# Redesigning a minibinder against a Helicobacter periplasmic protein

Our target was a periplasmic protein from Helicobacter: MNRMNKNCLLIFLLLASLIAREKDASSNLFDLIDKGINREQELKEQEQKTRLKLAQSPLVALEIVPQETPYLEWQGARESYYLKVSAVVESVVILKIDINQGRSCSLYPTPKSVSLVRNQSVAYEILCENQPLWIEVSTNLGKRTFQF

Our first working design was this 69-residue minibinder: MEEYTYKLNDNHSAIIVTAKEGDKVKFYLFIYDKETDFYFKIAEASSSEEGKKAIMEVFEKIVEEFKKQ

Backbone model:
Amino acid sequence: MNRMNKNCLLIFLLLASLIAREKDASSNLFDLIDKGINREQELKEQEQKTRLKLAQSPLVALEIVPQETPYLEWQGARESYYLKVSAVVESVVILKIDINQGRSCSLYPTPKSVSLVRNQSVAYEILCENQPLWIEVSTNLGKRTFQF
Amino acid sequence: MEEYTYKLNDNHSAIIVTAKEGDKVKFYLFIYDKETDFYFKIAEASSSEEGKKAIMEVFEKIVEEFKKQ
């Protein structure tokens, strides 16, 4: 009787301790789940904000740059014009560049897909007579148009 | 667009390009610089036979000039 009462008391104390630890662990787990849900919502809201900012960004900067040819001393100075395309966002992939819808101008070399990080650029010779330029740049982040 | 490439030296090539510009076809002559990865436009012509002759004359001068180096 006295031995059983002491063992029963120890068992009840152990069970009460385990129940209290499980309840504390369940409260801590529920709090961790709530923090994870709030973090996921914050990440989604930040992603949407970034998308809206990118939609308003030009994504790239275009310049029409004159360049003298270094190899033509016998002909005097001649101007060449090239298109410089620079990334103005952290990262962008240029997929396609169209100039005057391919009607009256060409770019050389023919534009190929290229990844740019901020301030990196690619250059193309502009093959056409003097005329207004309509340039469409297609990227992984959207299309942008430029006029010159 | 069609192109013909002639090696001038280890770092330079002469390139003749035929490009369509609207209804017209034009010839272009470039020097490619391998160190800068840049295409320098040297000459252009818009006529078919006369333009080809003019481009070839410039091309021959370029070949001669690079032989002096």
């Amino acid at each position: 009787m006295n031995r059983m009462n002491k063992n029963c008391l120890l068992i009840f104390l152990l069970l009460a301790s385990l129940i209290a630890r499980e309840k504390d662990a369940s409260s801590n787990l529920f709090d961790l789940i709530d923090k994870g849900i709030n973090r996921e919502q914050e990440l989604k809201e930040q992603e949407q904000k970034t998308r809206l900012k990118l939609a308003q960004s030009p994504l790239v900067a275009l310049e029409i740059v004159p360049q003298e040819t270094p190899y033509l001393e016998w002909q005097g100075a001649r101007e060449s014009y090239y298109l410089k395309v620079s990334a103005v966002v952290e990262s962008v992939v240029i997929l396609k560049i169209d100039i005057n819808q391919g009607r009256s101008c060409s770019l050389y070399p023919t534009p190929k897909s290229v990844s740019l990080v901020r301030n990196q650029s690619v250059a193309y010779e502009i093959l056409c007579e003097n005329q207004p330029l309509w340039i469409e740049v297609s990227t992984n982040l959207g299309k942008r148009t430029f006029q010159f | 667009m069609e192109e013909y490439t002639y090696k001038l030296n280890d770092n330079h090539s002469a390139i003749i390009v035929t490009a369509k510009e609207g209804d017209k076809v034009k010839f272009y002559l470039f020097i490619y610089d391998k160190e800068t990865d840049f295409y320098f436009k040297i000459a252009e012509a818009s006529s078919s036979e006369e333009g080809k002759k003019a481009i070839m004359e410039v091309f021959e001068k370029i070949v001669e000039e690079f032989k002096k180096q």

The site spanned target strands bearing Gln67, Tyr82, Tyr108, Glu125 and Leu127, and a loop including Pro70 to Glu73. Every substitution was made in the binder. All structures and binding effects here were computed, and none was measured experimentally.

## Trial 1: p.Met1Ser + p.Lys24Glu

We began with binder Met1, which lay against target Tyr108, and Lys24 in strand 3, which grazed target Glu129. Versus the working design, the variant was predicted to be the weaker binder. It could not be placed reliably, so losing methionine's nonpolar contact was only a possible cause.

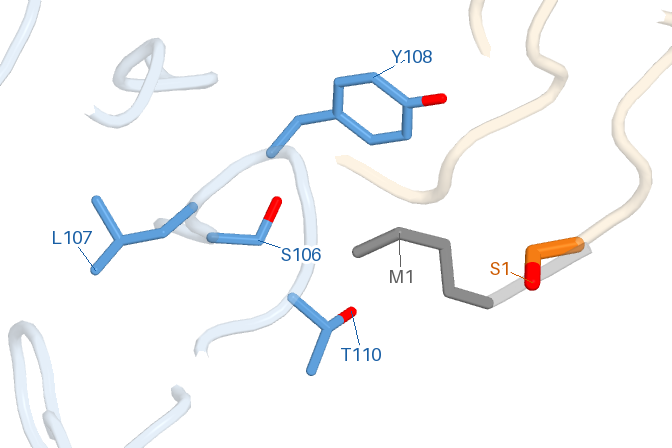
Here is p.Met1Ser near target Tyr108, with the old side chain gray, the new one orange and target residues blue. In every panel, a dashed line is a polar contact in that particular model; the text goes by what most predictions agree on, which may be fewer bonds.

## Trial 2: p.Ile31Leu

Binder Ile31, in strand 3, rested on target Tyr71. With leucine there, the modelled complex formed about as readily. Leucine made no lasting contact, while binder Glu44 gained a salt bridge to target Arg78, perhaps compensating. Isoleucine stayed.

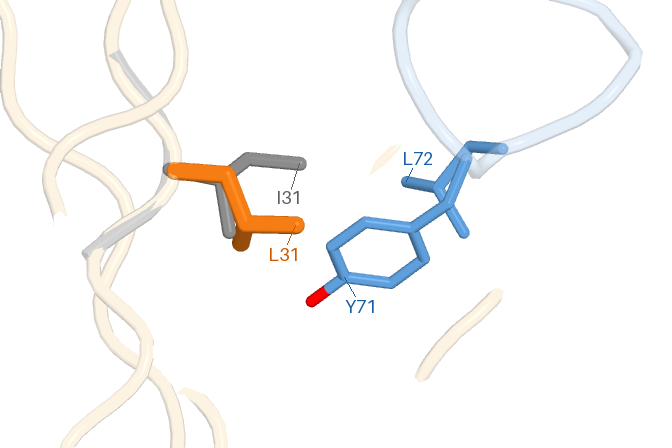
This view shows p.Ile31Leu with target Tyr71 and Leu72.

## Trial 3: p.Glu21Met + p.Phe40Asn

Binder Glu21, in strand 2, skimmed the target around Leu127. Binder Phe40, in strand 4, covered target Gln67, Thr69, Pro70 and Tyr71. Set against the working design, the variant was a roughly equivalent binder in the predictions and was not kept. Methionine met target Ser104, Leu127 and Cys128, and asparagine hydrogen-bonded to target Gln67. Packing gained may have balanced packing lost.

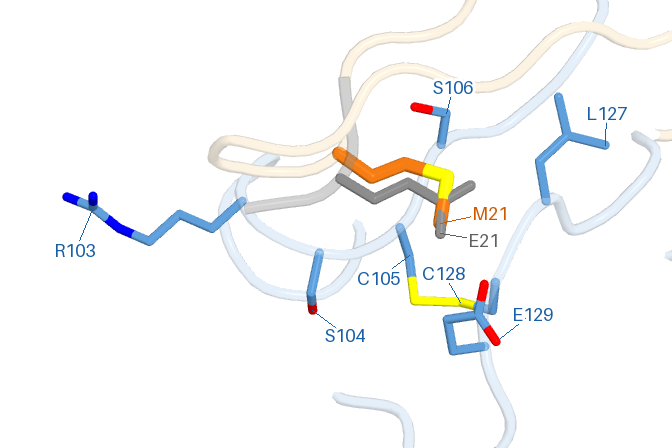
Here is p.Glu21Met with target Ser104, Leu127 and Cys128.

## Trial 4: p.Lys20Ser + p.Glu65Met

Binder Lys20, in strand 2, brushed target Ser106, and the binder helix's Glu65 leaned on target Trp74. Carrying both substitutions, the binder formed a predicted interaction that about matched the working design's. Serine remained marginal. Methionine reached target Tyr71 and Trp74, but binder Ile62 left that tryptophan, possibly an even trade. Neither substitution was kept.

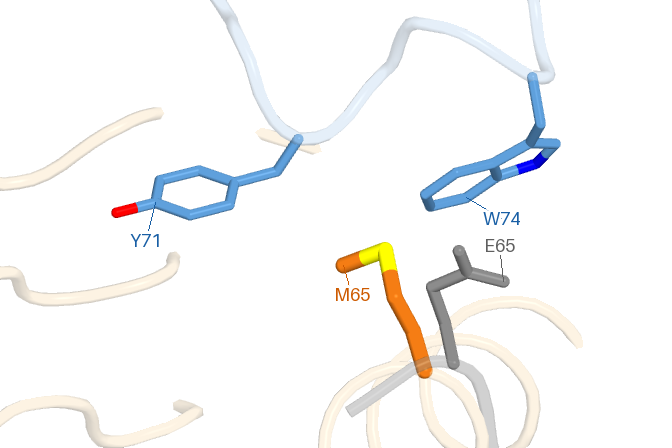
This view shows p.Glu65Met with target Tyr71 and Trp74.

## Trial 5: p.Lys41Tyr + p.Glu65Leu

Binder Lys41, in strand 4, touched target Ser80, while binder Glu65 still met target Trp74. Once both were replaced, the binder was predicted to bind far more loosely. No dependable arrangement emerged. A bulky ring may have suited lysine's polar surroundings poorly, though leucine could have contributed.

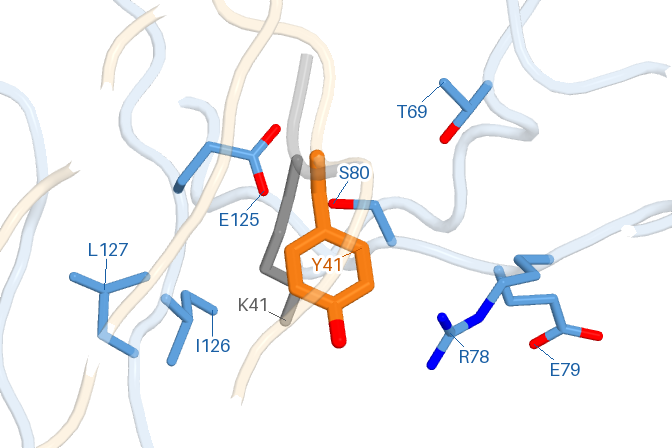
Here is p.Lys41Tyr, laid onto the earlier pose, with target Thr69, Ser80 and Glu125.

## Trial 6: p.Glu21Met + p.Tyr28Leu

Methionine again replaced the lightly engaged binder Glu21, now alongside a change at binder Tyr28, which lay on target Leu127 from strand 3. There was reason to expect stronger binding, and this became the working design. The binder shifted, bringing both new side chains and its Met1 against target Leu127. A nonpolar cluster plausibly suited that leucine, but neither substitution was tested alone.

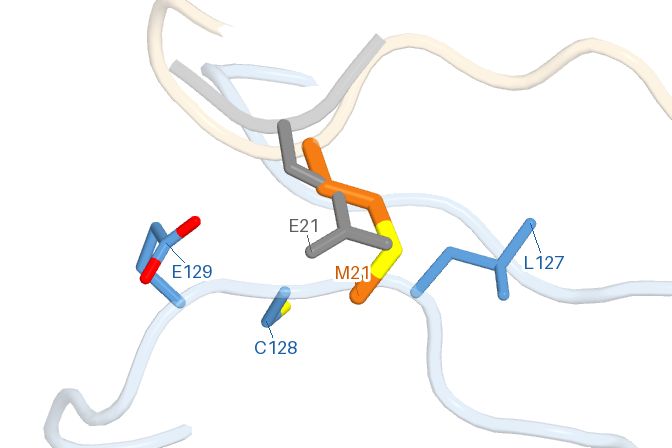
This view shows p.Glu21Met near target Leu127, Cys128 and Glu129, with the old binder laid onto the new pose.

## Trial 7: p.Lys41Ile + p.Ala43Thr

In strand 4, binder Lys41 now touched target Thr69 and formed a salt bridge with target Glu125, while binder Ala43 met target Leu72. Versus the working design, the variant was predicted to be much the weaker binder. Its placement was uncertain. Isoleucine could not supply the charge pairing, a likely cost, although threonine's share was unknown.

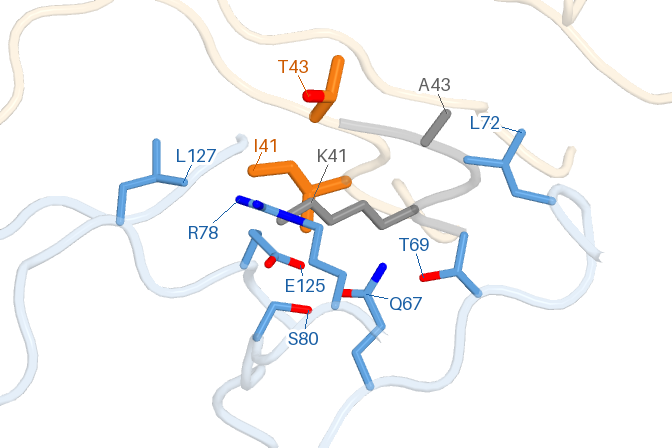
Here is p.Lys41Ile + p.Ala43Thr with target Thr69, Leu72 and Glu125.

## Trial 8: p.Thr36Ser + p.Phe40Lys

Neither Thr36, in a binder loop, nor binder Phe40 held a steady target contact at this stage. Upon their substitution, the modelled complex formed more readily, and both changes were carried forward. Serine stayed unengaged and lysine only grazed target Gln67, so the contacts did not explain the gain.

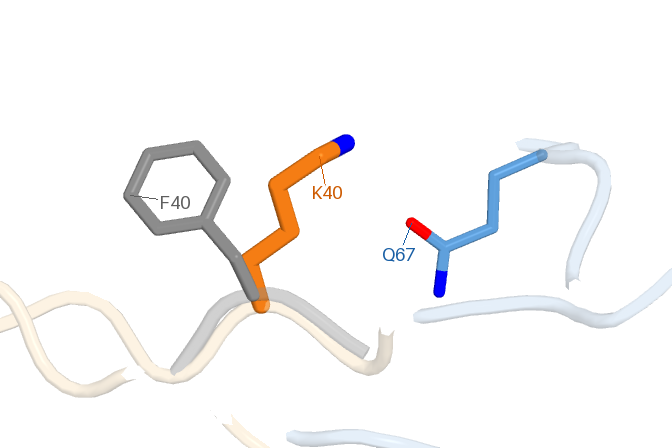
This view shows p.Phe40Lys with target Gln67.

## Trial 9: p.Ala43Val + p.Glu50Phe

Binder Ala43 sat against target Leu72, and the binder helix's Glu50 lay near the likewise negative target Glu73. Set against the working design, the variant was computed to be a weaker binder. Valine added target Pro70 and phenylalanine found no stable partner, while binder Phe38 lost target Tyr82 and Ala123. Such losses perhaps outweighed the local gain.

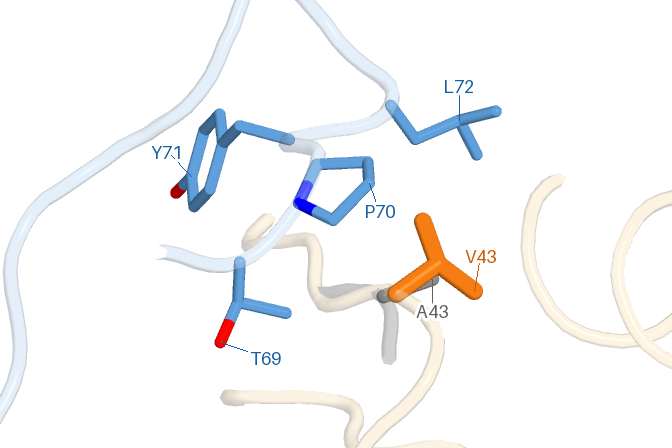
Here is p.Ala43Val with target Pro70 and Leu72.

## Trial 10: p.Gly51Phe

Gly51, in the binder helix, hydrogen-bonded through its backbone to target Glu73. Carrying phenylalanine, the binder formed a far weaker predicted interaction than the working design. The ring found no lasting contact, the binder moved, and its strand 4 lost contacts with target Thr69, Pro70 and Leu72. Glycine's smallness had probably allowed a close approach.

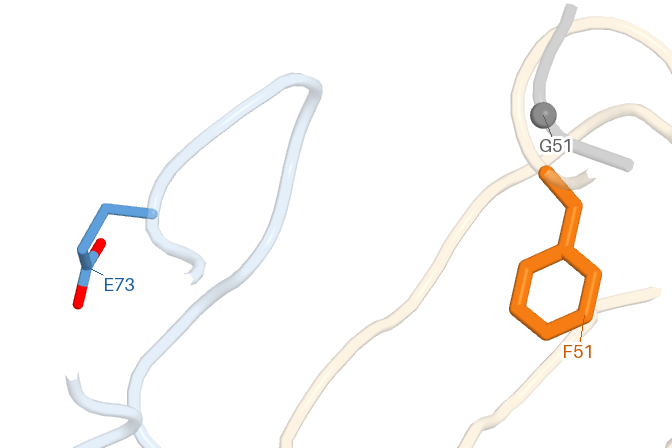
This view shows p.Gly51Phe with target Glu73.

## Trial 11: p.Phe30Met + p.Tyr39Ser

From strand 3, binder Phe30 touched target Tyr108 and Glu125; from strand 4, binder Tyr39 touched target Tyr108 and Pro109. Once both rings were replaced, the binder was expected to bind much more loosely. Methionine retained both partners, but serine lost the proline, and binder Lys41 lost its salt bridge. Reduced aromatic packing at either position may have been responsible.

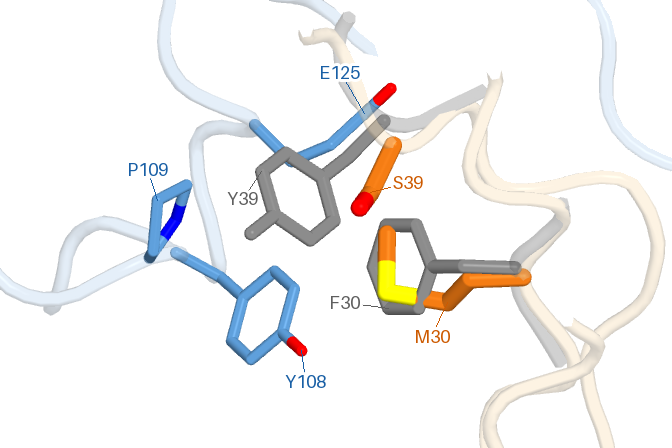
Here is p.Phe30Met + p.Tyr39Ser with target Tyr108, Pro109 and Glu125.

## Trial 12: p.Glu50Leu

Binder Glu50, close to the like charge of target Glu73, now changed alone. The predictions gave reason to expect weaker binding. Leucine settled on nothing, the binder shifted, and its Phe38 and Ser46 lost contacts, as both had in trial 9. Relieving an apparent repulsion with a nonpolar residue seemingly disturbed the wider fit.

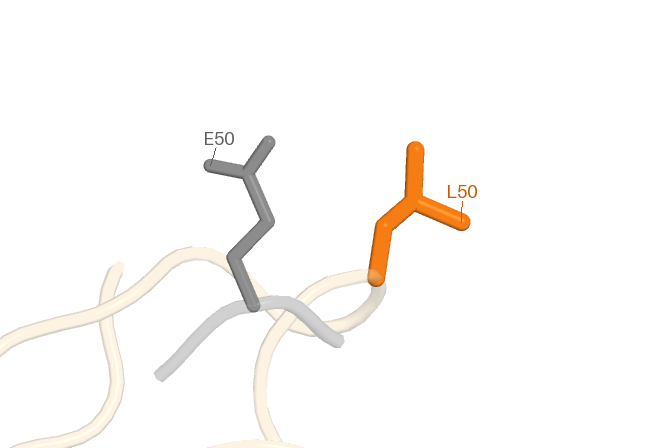
This view shows p.Glu50Leu, with the old binder laid onto the new pose and no target residue close enough to draw.

## Trial 13: p.Asp10Glu

Asp10, in a binder loop, had no persistent target contact. Versus the working design, the glutamate variant was predicted to be about as good a binder. Contacts rearranged elsewhere, but glutamate remained unengaged and preserved the charge, which probably explained the tie. Aspartate stayed.

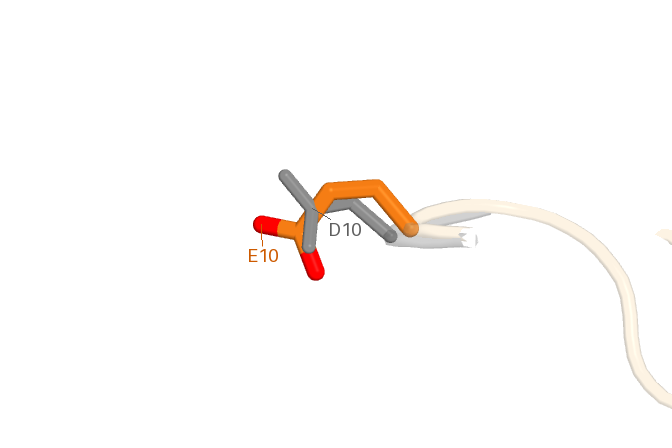
Here is p.Asp10Glu, with no target residue near enough to draw.

## Trial 14: p.Ile15Leu + p.Val17Leu

In binder strand 2, Ile15 brushed target Tyr108 and Val17 pressed against it. Upon changing both to leucine, the modelled complex formed far less readily. Both contacts persisted, although binder Met1 lost that tyrosine. The contacts hardly explained so large a drop; perhaps the strand favored its original beta-branched residues.

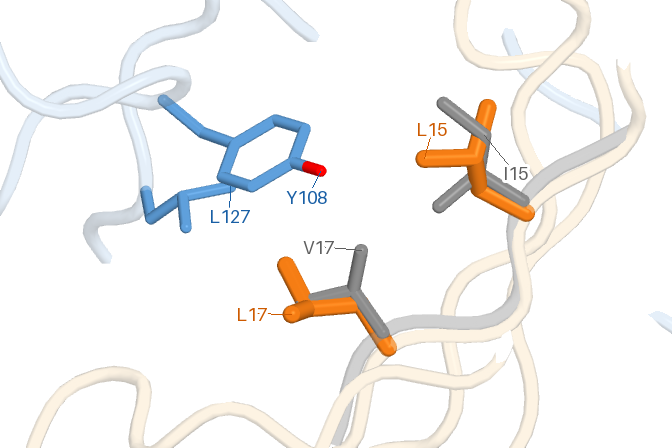
This view shows p.Ile15Leu + p.Val17Leu with target Tyr108 and Leu127.

## Trial 15: p.Phe30Tyr

Binder Phe30, lying against target Tyr108 and Glu125, received a hydroxyl group. Set against the working design, the variant was a stronger predicted binder and replaced it. The ring stayed on target Tyr108, and the residue now hydrogen-bonded to target Glu125. Offering that carboxylate a donor while preserving packing probably helped, despite some lost hydrogen bonds to the target loop.

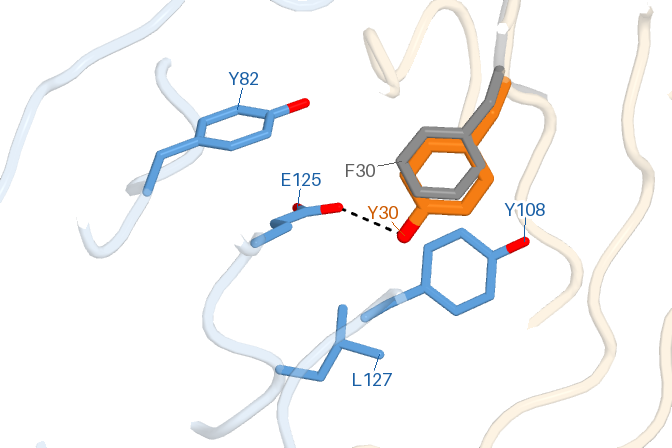
Here is p.Phe30Tyr with target Tyr108 and Glu125.

## Trial 16: p.Leu28Tyr + p.Lys40Phe

These substitutions restored two starting residues. Binder Leu28 touched target Leu127, and binder Lys40 by now hydrogen-bonded to target Gln67 and the backbone of target Glu68. Carrying both reversions, the binder formed a far weaker computed interaction than the working design. Tyrosine still met target Leu127, but phenylalanine merely skimmed target Gln67 and Tyr82. The lost hydrogen bonds were a plausible cause, though not an isolated one.

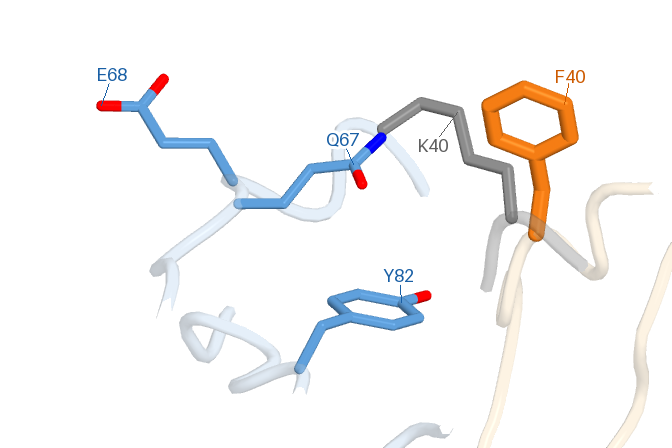
This view shows p.Lys40Phe with target Gln67, Glu68 and Tyr82.

## The resulting design and the target's preferences

The best design came from trial 15: MEEYTYKLNDNHSAIIVTAKMGDKVKFLLYIYDKESDFYKKIAEASSSEEGKKAIMEVFEKIVEEFKKQ

It carried p.Glu21Met + p.Tyr28Leu + p.Phe30Tyr + p.Thr36Ser + p.Phe40Lys and was predicted to bind far better than the start, with a confidently modelled interface.

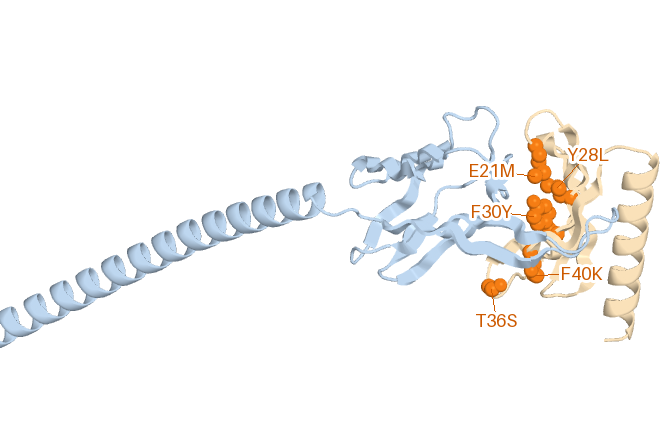
Here is the whole final complex, with the target pale blue, the binder pale orange and side chains that differ from the start as orange spheres.

So what did this target want? The predictions favored nonpolar binder side chains at 21 and 28 against target Leu127, and binder Met1, Val17, Tyr30 and Tyr39 around target Tyr108. Tyrosine at 30, combining a ring with a donor for target Glu125, was the only gain traced to a single substitution. Along binder strand 4, the favored design had Phe38 against target Tyr82, Lys40 bonding to target Gln67 and Glu68, Lys41 pairing with target Glu125, and small Ala43 beside target Leu72.

The predictions disfavored bulk at binder position 51 and nonpolar replacements at 50. Less certainly, because those substitutions came in pairs, they also argued against replacing the binder's Met1, Lys40 or Lys41, removing its rings at 30 and 39, or putting leucines at 15 and 17.